# Designing a minibinder for a Pseudochrobactrum DnaT-like protein

A tyrosine marks this site, sitting on a helix where it joins aliphatic and acidic side chains around a phenylalanine from the binder. The target is a putative DnaT-like domain-containing protein from Pseudochrobactrum, and the binder has 80 residues. Every structure and binding outcome here is computed, not measured.

Target sequence: MPITSTISSYASTEQFKAHCEALGHSLVEFTDSDIHYALRNASEYLDATYGSRFIGETATFGQSLAWPRKRAKFQGRFFPDNEIPEKIITASCEAAFASLAGVGEDQELSVIENILSGLIQPEQAGASVFGSVARVQHGSV

Starting binder: DVLRVLEKHGVRLRRVEDVGSKEPPFSRVEIELPDGTVVTLFRKRKEIYVDVDGEVYRVESASSEEWRKIFRILKELAAQ

Predicted complex (target, then binder):
């Protein structure tokens, strides 16, 4: 009988509570069950929204979440392939709180993408062919 | 039943067929009620939606106050 830790969310309840305390996010209205569901949903949201754009590649075939990742280079260094980056944990906590509090999406999406800066690649739109490479030209015309 | 409770508390709902198929919902809370009904409260774009066992309803108000009211009602139902 293998004892395997299967992560169902990037952030733990304790990490979430510490995050909210540091930012002054009130949790008075919410139970631990509410928080647990919010953290699971936040992890699923991040993976669904950004999973195809995360740097590196999944560390283990078939892993339940998009992180940890191997060959994930950030600011000249590789993340360990057995760790969840702090930025992923922070983004999960913010997404979870937004779900609990019912925050409007426009502002919270900007916050989450700012936190994930450097961990996600630009989305490839219409670059499926190498027929031409659009290069920025500094000629004023 | 859950819809009747929501409407009793002033939550105006309208059945919708499609909310955009492949966009993940931004704000999302899933609650299982004691009778096994699964209710999902979520936002898409700016609107609030309630999914009751696969039937999706749009909430007339999109305010955060309405969201928190619905969430509170659903938690009370889940606690019975």
């Amino acid at each position: 009988m293998p004892i395997t830790s299967t992560i169902s969310s990037y952030a733990s309840t304790e990490q979430f509570k510490a995050h909210c305390e540091a930012l002054g996010h009130s949790l008075v209205e919410f139970t631990d069950s509410d928080i647990h569901y919010a953290l699971r949903n936040a992890s699923e949201y991040l993976d669904a929204t950004y999973g195809s754009r995360f740097i590196g590649e999944t560390a283990t075939f078939g892993q339940s979440l998009a992180w940890p990742r191997k060959r994930a280079k950030f600011q000249g260094r590789f993340f360990p392939d057995n760790e969840i980056p702090e930025k992923i944990i922070t983004a999960s906590c913010e997404a979870a709180f937004a779900s609990l509090a019912g925050v409007g999406e426009d502002q919270e999406l900007s916050v989450i993408e700012n936190i994930l800066s450097g961990l996600i690649q630009p989305e490839q739109a219409g670059a499926s062919v190498f027929g031409s490479v659009a290069r920025v030209q500094h000629g004023s015309v | 039943d859950v819809l009747r409770v929501l409407e009793k508390h002033g939550v105006r709902l309208r059945r919708v067929e499609d909310v955009g198929s492949k966009e993940p919902p931004f704000s999302r809370v899933e609650i299982e009620l004691p009778d096994g009904t699964v209710v999902t409260l979520f936002r898409k774009r700016k609107e609030i939606y309630v999914d009751v066992d696969g039937e999706v309803y749009r909430v007339e108000s999109a305010s955060s106050e309405e969201w928190r009211k619905i969430f509170r009602i659903l938690k009370e139902l889940a606690a019975q």

Initially, binder F26 reaches from a loop to the target's Y45, A98, E105, E108, L109 and I112. Binder S27, R28, R43, S64 and W67 hydrogen-bond to the target's S99–V103 stretch, and binder F71 meets target L100. Binder K46 and K75 form salt bridges with target D106 and D34, respectively.

## Candidate 1

If F26Y, S27I and F71W are introduced, the predicted verdict is weaker binding. No reliable pose emerges, so the contacts cannot explain it. Both aromatics grow and binder position 27 loses its hydroxyl, but the effects cannot be separated. The starting design remains the running best.

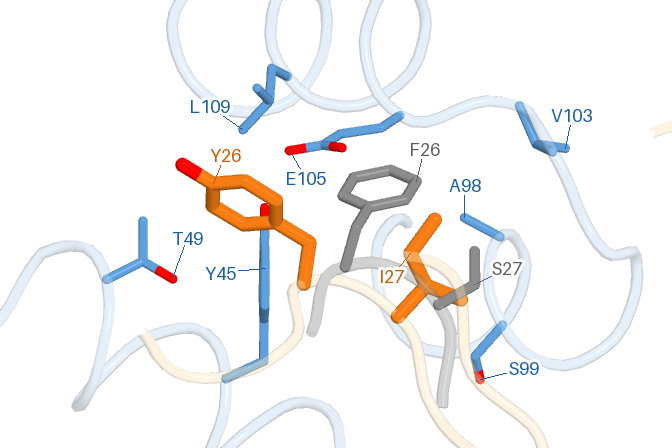
F26Y and S27I near target Y45, A98 and V103, with old side chains gray, new ones orange and target residues blue. In every panel, a dashed line is a polar contact in that particular model; a bond that most other predictions lack is treated as absent in the text.

## Candidate 2

In this model, S27Y, S64V and W67F appear to leave the binder worse at binding, again without a dependable pose. Each original residue hydrogen-bonds to the target's backbone, at V103, G102 and S99 respectively, so disturbing them together may cost too much. None is kept.

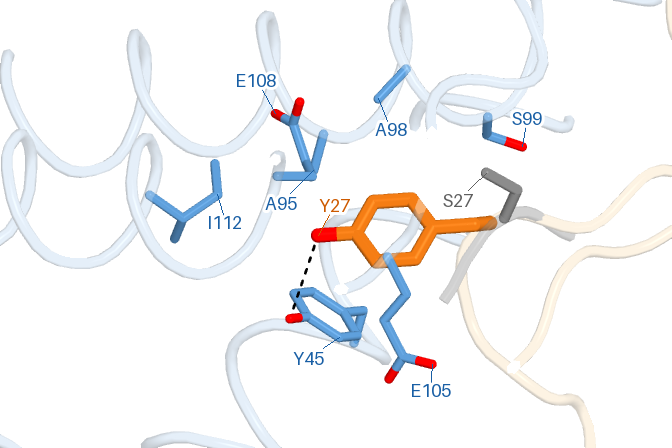
S27Y with target Y45, A98, S99 and E105.

## Candidate 3

The P25L variant gives a large gain in predicted affinity. The binder's loop proline only grazes target Y45, whereas L25 makes a backbone hydrogen bond to target N41. The pose shifts: binder P24 reaches target A48, and binder F26 adds target A95 and a backbone bond to S99, while some contacts, including its own with L109, go.

Removing proline's ring may let the loop seat better, though the contacts do not show why leucine in particular suits it. This becomes the running best.

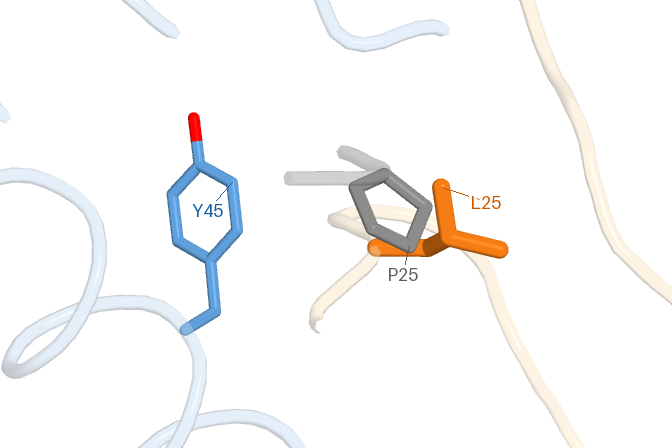
P25L beside target Y45.

## Candidate 4

Predicted affinity for the F26W and F71K variant drops sharply, and no trustworthy pose remains. Tryptophan may fit poorly between target Y45, A95 and A98, while lysine replaces a ring lying against target F30, D34 and L100. Either could be responsible, and both are dropped.

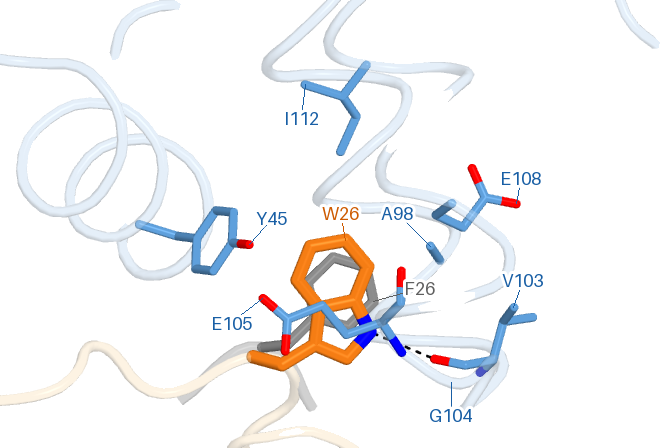
F26W among target Y45, A98, E105 and E108.

## Candidate 5

It seems that W67F, placed in the running best, is unfavorable to predicted binding. Phenylalanine in the binder's second helix still covers target G102, but lacks the indole NH and loses the hydrogen bond to target L100's backbone. That probably matters, as may binder R28's lost packing against target Y37. A new salt bridge from binder R72 to target E29 does not compensate, and W67 stays.

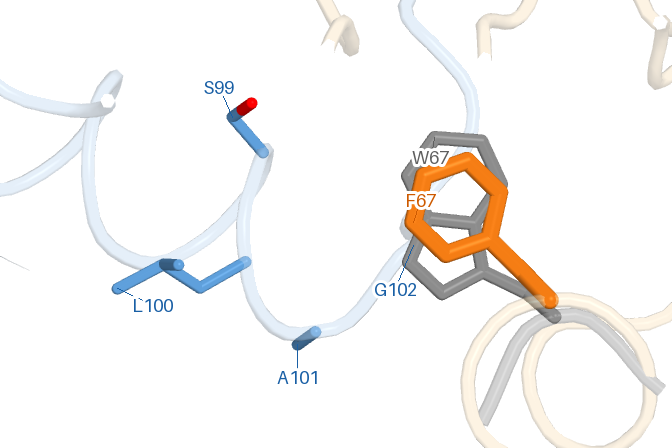
W67F beside target S99, L100, A101 and G102.

## Candidate 6

Provided E30R, E32D and R45D are present, the binder's hold is predicted to tighten. On the binder's second strand, R30 lies against target Y37 as the glutamate did, and binder positions 32 and 45 have no lasting target contact before or after. Arginine may suit an aromatic ring on an acidic surface, but the contacts do not explain the gain. All three changes enter the running best.

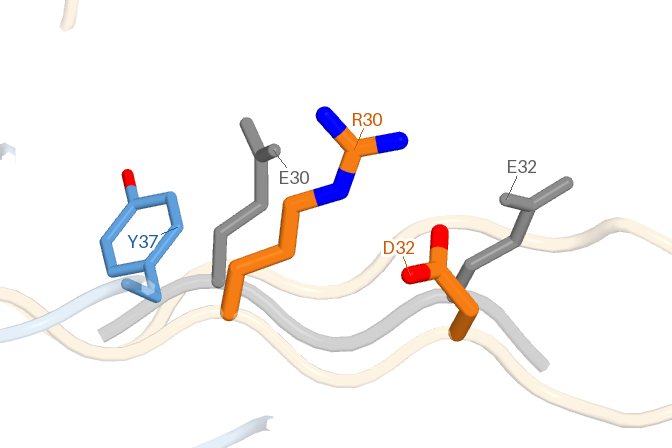
E30R and E32D, with target Y37.

## Candidate 7

If L25F and F71L are introduced, the computed verdict is a severe impairment. Binder F25 gives up the backbone bond to target N41 and takes over target Y45 and A95, which binder F26 loses, suggesting that the rings compete. Binder L71 keeps target F30 but no longer reaches D34 or L100. Neither change is kept.

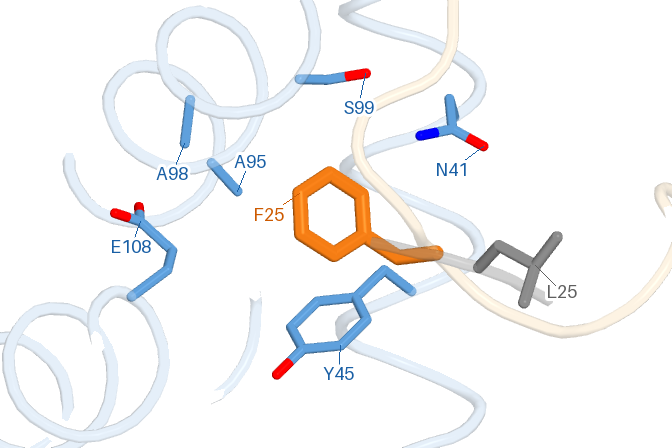
L25F among target N41, Y45, A95 and A98.

## Candidate 8

In this model, F26R and K46N appear to leave the binder far worse at binding. Binder R26 merely brushes target Y45, E108 and L109, losing the ring's packing and the backbone bonds to N41 and S99. Binder N46 abandons the salt bridge to target D106, and the pose shifts. Despite the nearby glutamates, a positive charge seems a poor substitute for the ring, though N46 may share the blame. Both are discarded.

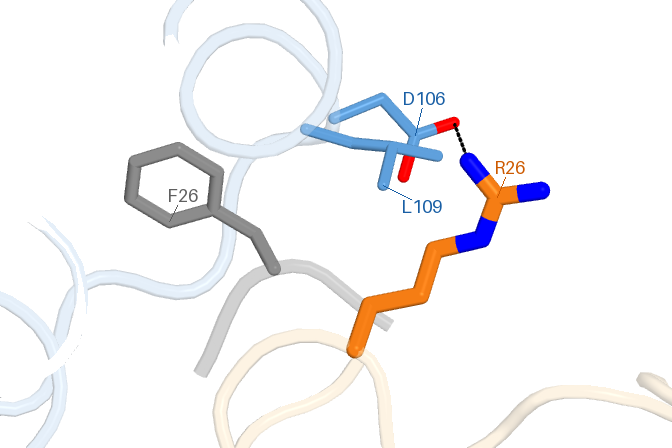
F26R near target D106 and L109, with the old binder laid onto the new pose.

## Candidate 9

The variant with L25I, S27G and F71M suffers a large loss of predicted affinity. Binder I25 and G27 lose their hydrogen bonds to target N41 and V103, and M71 only skims target L100. Binder F26 loses its backbone bonds too, suggesting that its seating depends on its neighbors. The running best stands.

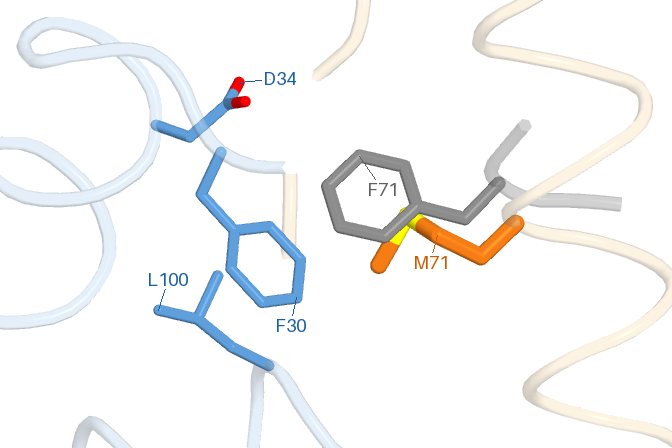
F71M facing target F30, D34 and L100.

## Candidate 10

Predicted affinity for the F26H, R68E and F71E variant falls steeply, with no credible pose to inspect. Binder R68 had little contact to lose, but both phenylalanines become polar, and E71 would face the target's acidic D34. Lost hydrophobic packing and charge repulsion are plausible causes. Nothing carries forward.

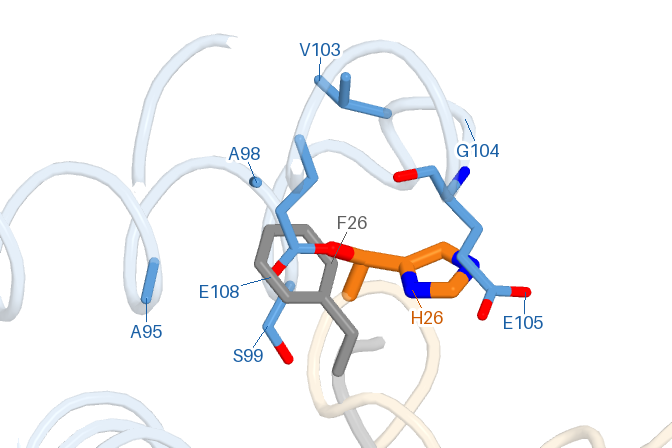
F26H among target A95, A98, E105 and E108.

## Candidate 11

It seems that L25I, R72H and K75M together are strongly unfavorable to predicted binding. On the binder's second helix, H72 trades a salt bridge with target E29 for hydrogen bonds to E29 and D34, while M75 exchanges its bridge to D34 for contact with target Y37. The pose shifts, and binder I25 again lacks the bond to target N41. Branching close to the backbone may hinder this loop, but isoleucine is not tested alone. All three are dropped.

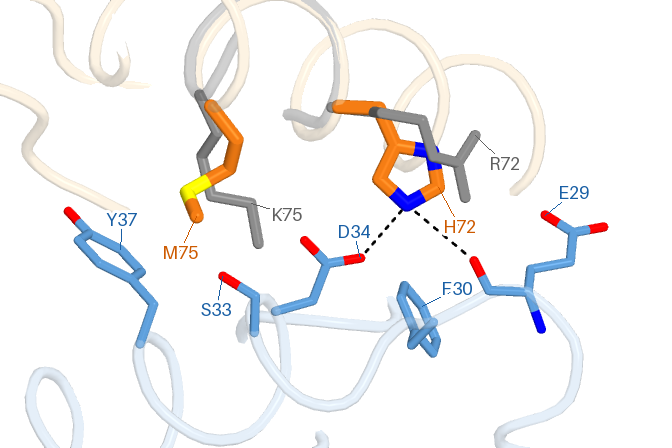
K75M and R72H near target E29, D34 and Y37, with the old binder laid onto the new pose.

## Candidate 12

Provided S27T and S64P are present, the binder's modelled grip tightens. Binder T27 keeps the hydrogen bond to target V103's backbone and, with its extra methyl, also fits against S99 and G102. Binder position 64 goes from marginal contact to nothing steady. Elsewhere, binder F26 reaches target I112 and binder R28 hydrogen-bonds to target Y37, although binder K46 loses its salt bridge. Threonine is the more visible explanation, but proline could contribute, and both join the running best.

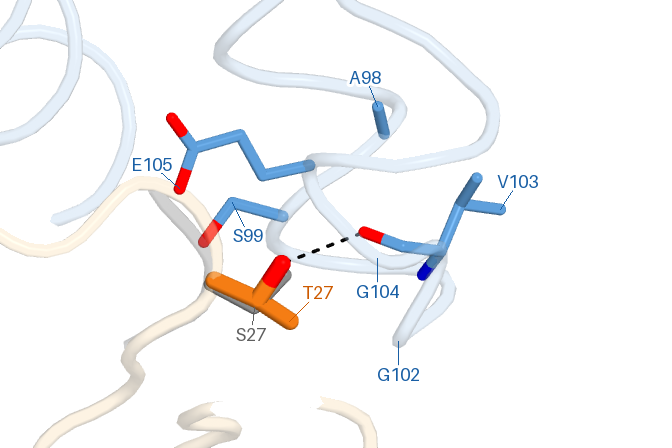
S27T beside target S99, G102 and V103.

## Candidate 13

If V29I is introduced, the predicted verdict is much weaker binding. This residue on the binder's second strand moves from target L100 to S99 as the pose shifts. Its neighbor R28 loses its hold on target Y37 and its backbone bond to S99. One extra carbon is apparently enough to push the strand out of place, so valine stays.

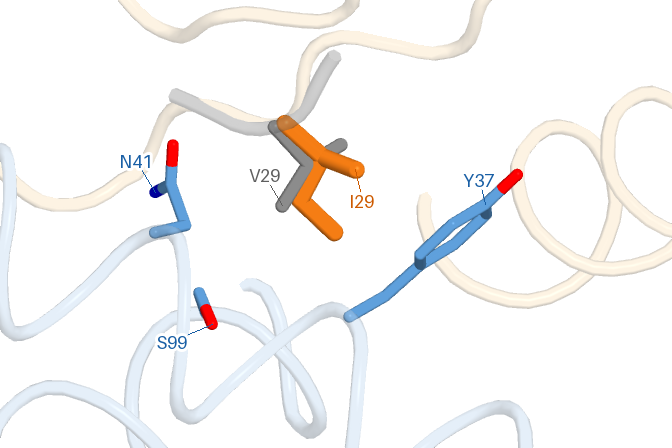
V29I near target Y37, N41 and S99, with the old binder laid onto the new pose.

## Candidate 14

In this model, V29T appears to leave the binder about as good at binding as before. Threonine loses target L100 and only grazes Y37. Binder W67, F71 and K75 shed some contacts, while binder T27 gains packing with target V103. Since threonine is about valine's size, bulk may matter more than polarity here. The running best keeps valine.

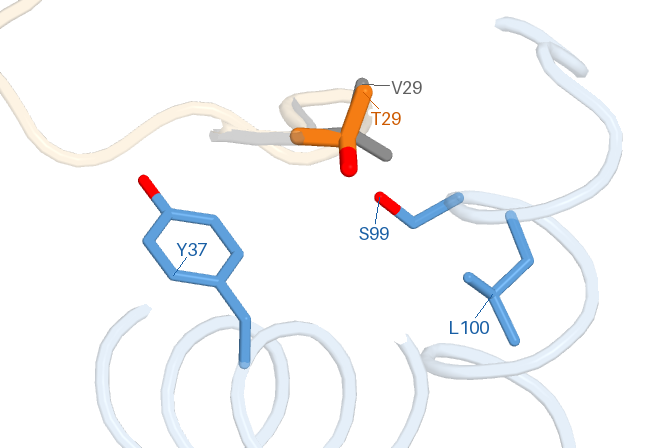
V29T with target Y37, S99 and L100.

## Candidate 15

The variant with R30D and F71Y shows a large predicted loss of affinity and yields no convincing pose. Aspartate puts a short, negative side chain beside target Y37, and tyrosine adds a hydroxyl to the ring facing target F30, D34 and L100. Without contacts the cause stays open, and neither is adopted.

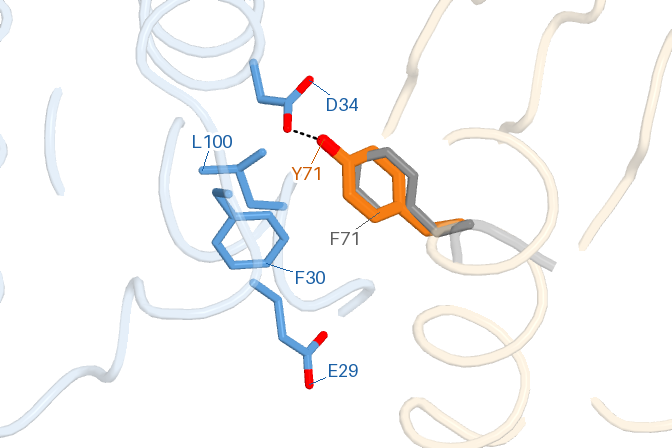
F71Y near target E29, F30, D34 and L100.

## Candidate 16

Predicted affinity for the R28A, V29I and K46R variant goes down markedly. Alanine removes binder R28's whole network: hydrogen bonds and packing with target Y37 and N41, a salt bridge to E44 and a backbone bond to S99. Binder I29 moves to target Y37, and binder R46 leaves target D106, scarcely reaching E105. Since V29I is already damaging alone, the arginine's share is uncertain. The running best is unchanged.

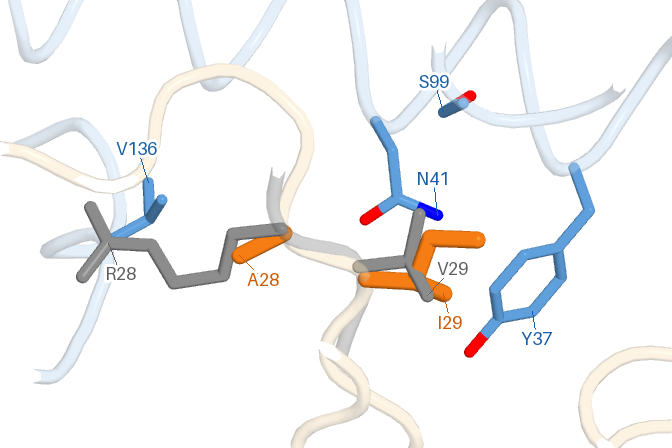
R28A and V29I near target Y37, N41 and S99, with the old binder laid onto the new pose.

## Candidate 17

It seems that L25N and K46G are highly unfavorable to predicted binding. The pose shifts, leaving binder N25 away from target N41 and loosely near E105, D106 and L109. Binder G46 loses target D106, and binder F26 loses target Y45. Asparagine has a backbone NH just as leucine does, so simply lacking proline may not be enough to seat the loop. Neither change is kept.

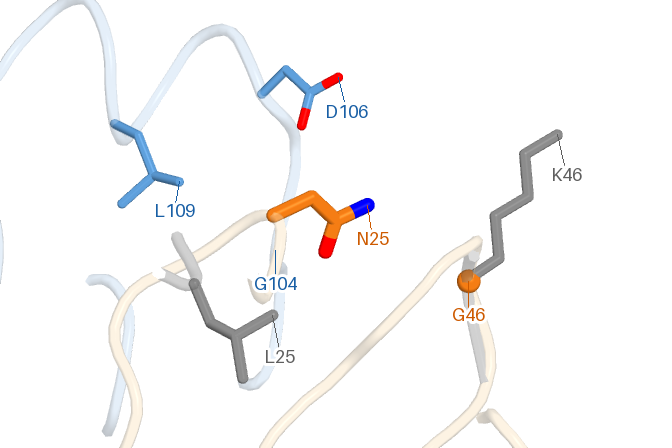
L25N and K46G near target G104, D106 and L109, with the old binder laid onto the new pose.

## What this target wants

The best design overall is candidate 12, carrying P25L, S27T, E30R, E32D, R45D and S64P. It is predicted to bind far better than the start, with a confidently modelled interface.

Final binder: DVLRVLEKHGVRLRRVEDVGSKEPLFTRVRIDLPDGTVVTLFRKDKEIYVDVDGEVYRVESASPEEWRKIFRILKELAAQ

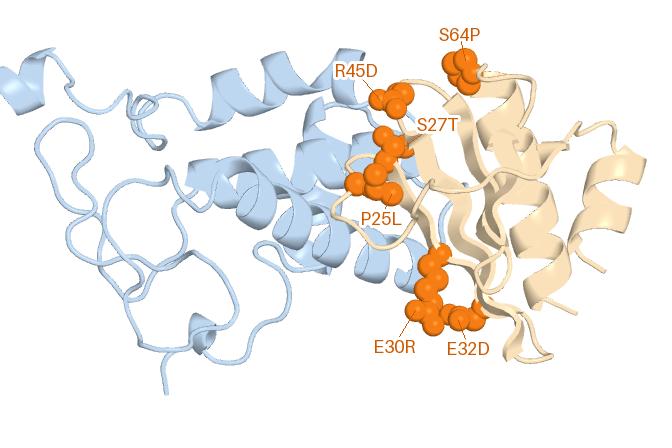
The final complex, target pale blue and binder pale orange, with side chains that differ from the start as orange spheres.

The predictions favor an interface built on binder positions 24–30. Leucine at 25, the clearest single gain, bonds through its backbone to target N41, and phenylalanine at 26 fills the space around target Y45, A95 and A98. Position 27 favors a small hydroxyl side chain for target V103's backbone, and 28 an arginine spanning target Y37, N41 and E44. Position 29 needs something valine-sized, and arginine at 30 sits well against target Y37.

The binder's second helix supplies tryptophan at 67 for target L100's backbone, phenylalanine at 71 for target F30 and L100, and lysine at 75 for target D34. Binder R43 and K46 add contacts with target G102 and D106.

The predictions argue most directly against proline at binder position 25, isoleucine at 29 and phenylalanine at 67. Every candidate replacing binder L25, F26 or F71 also fares worse, although always with other changes present, so those residues are best kept even though the cost of each replacement is unresolved.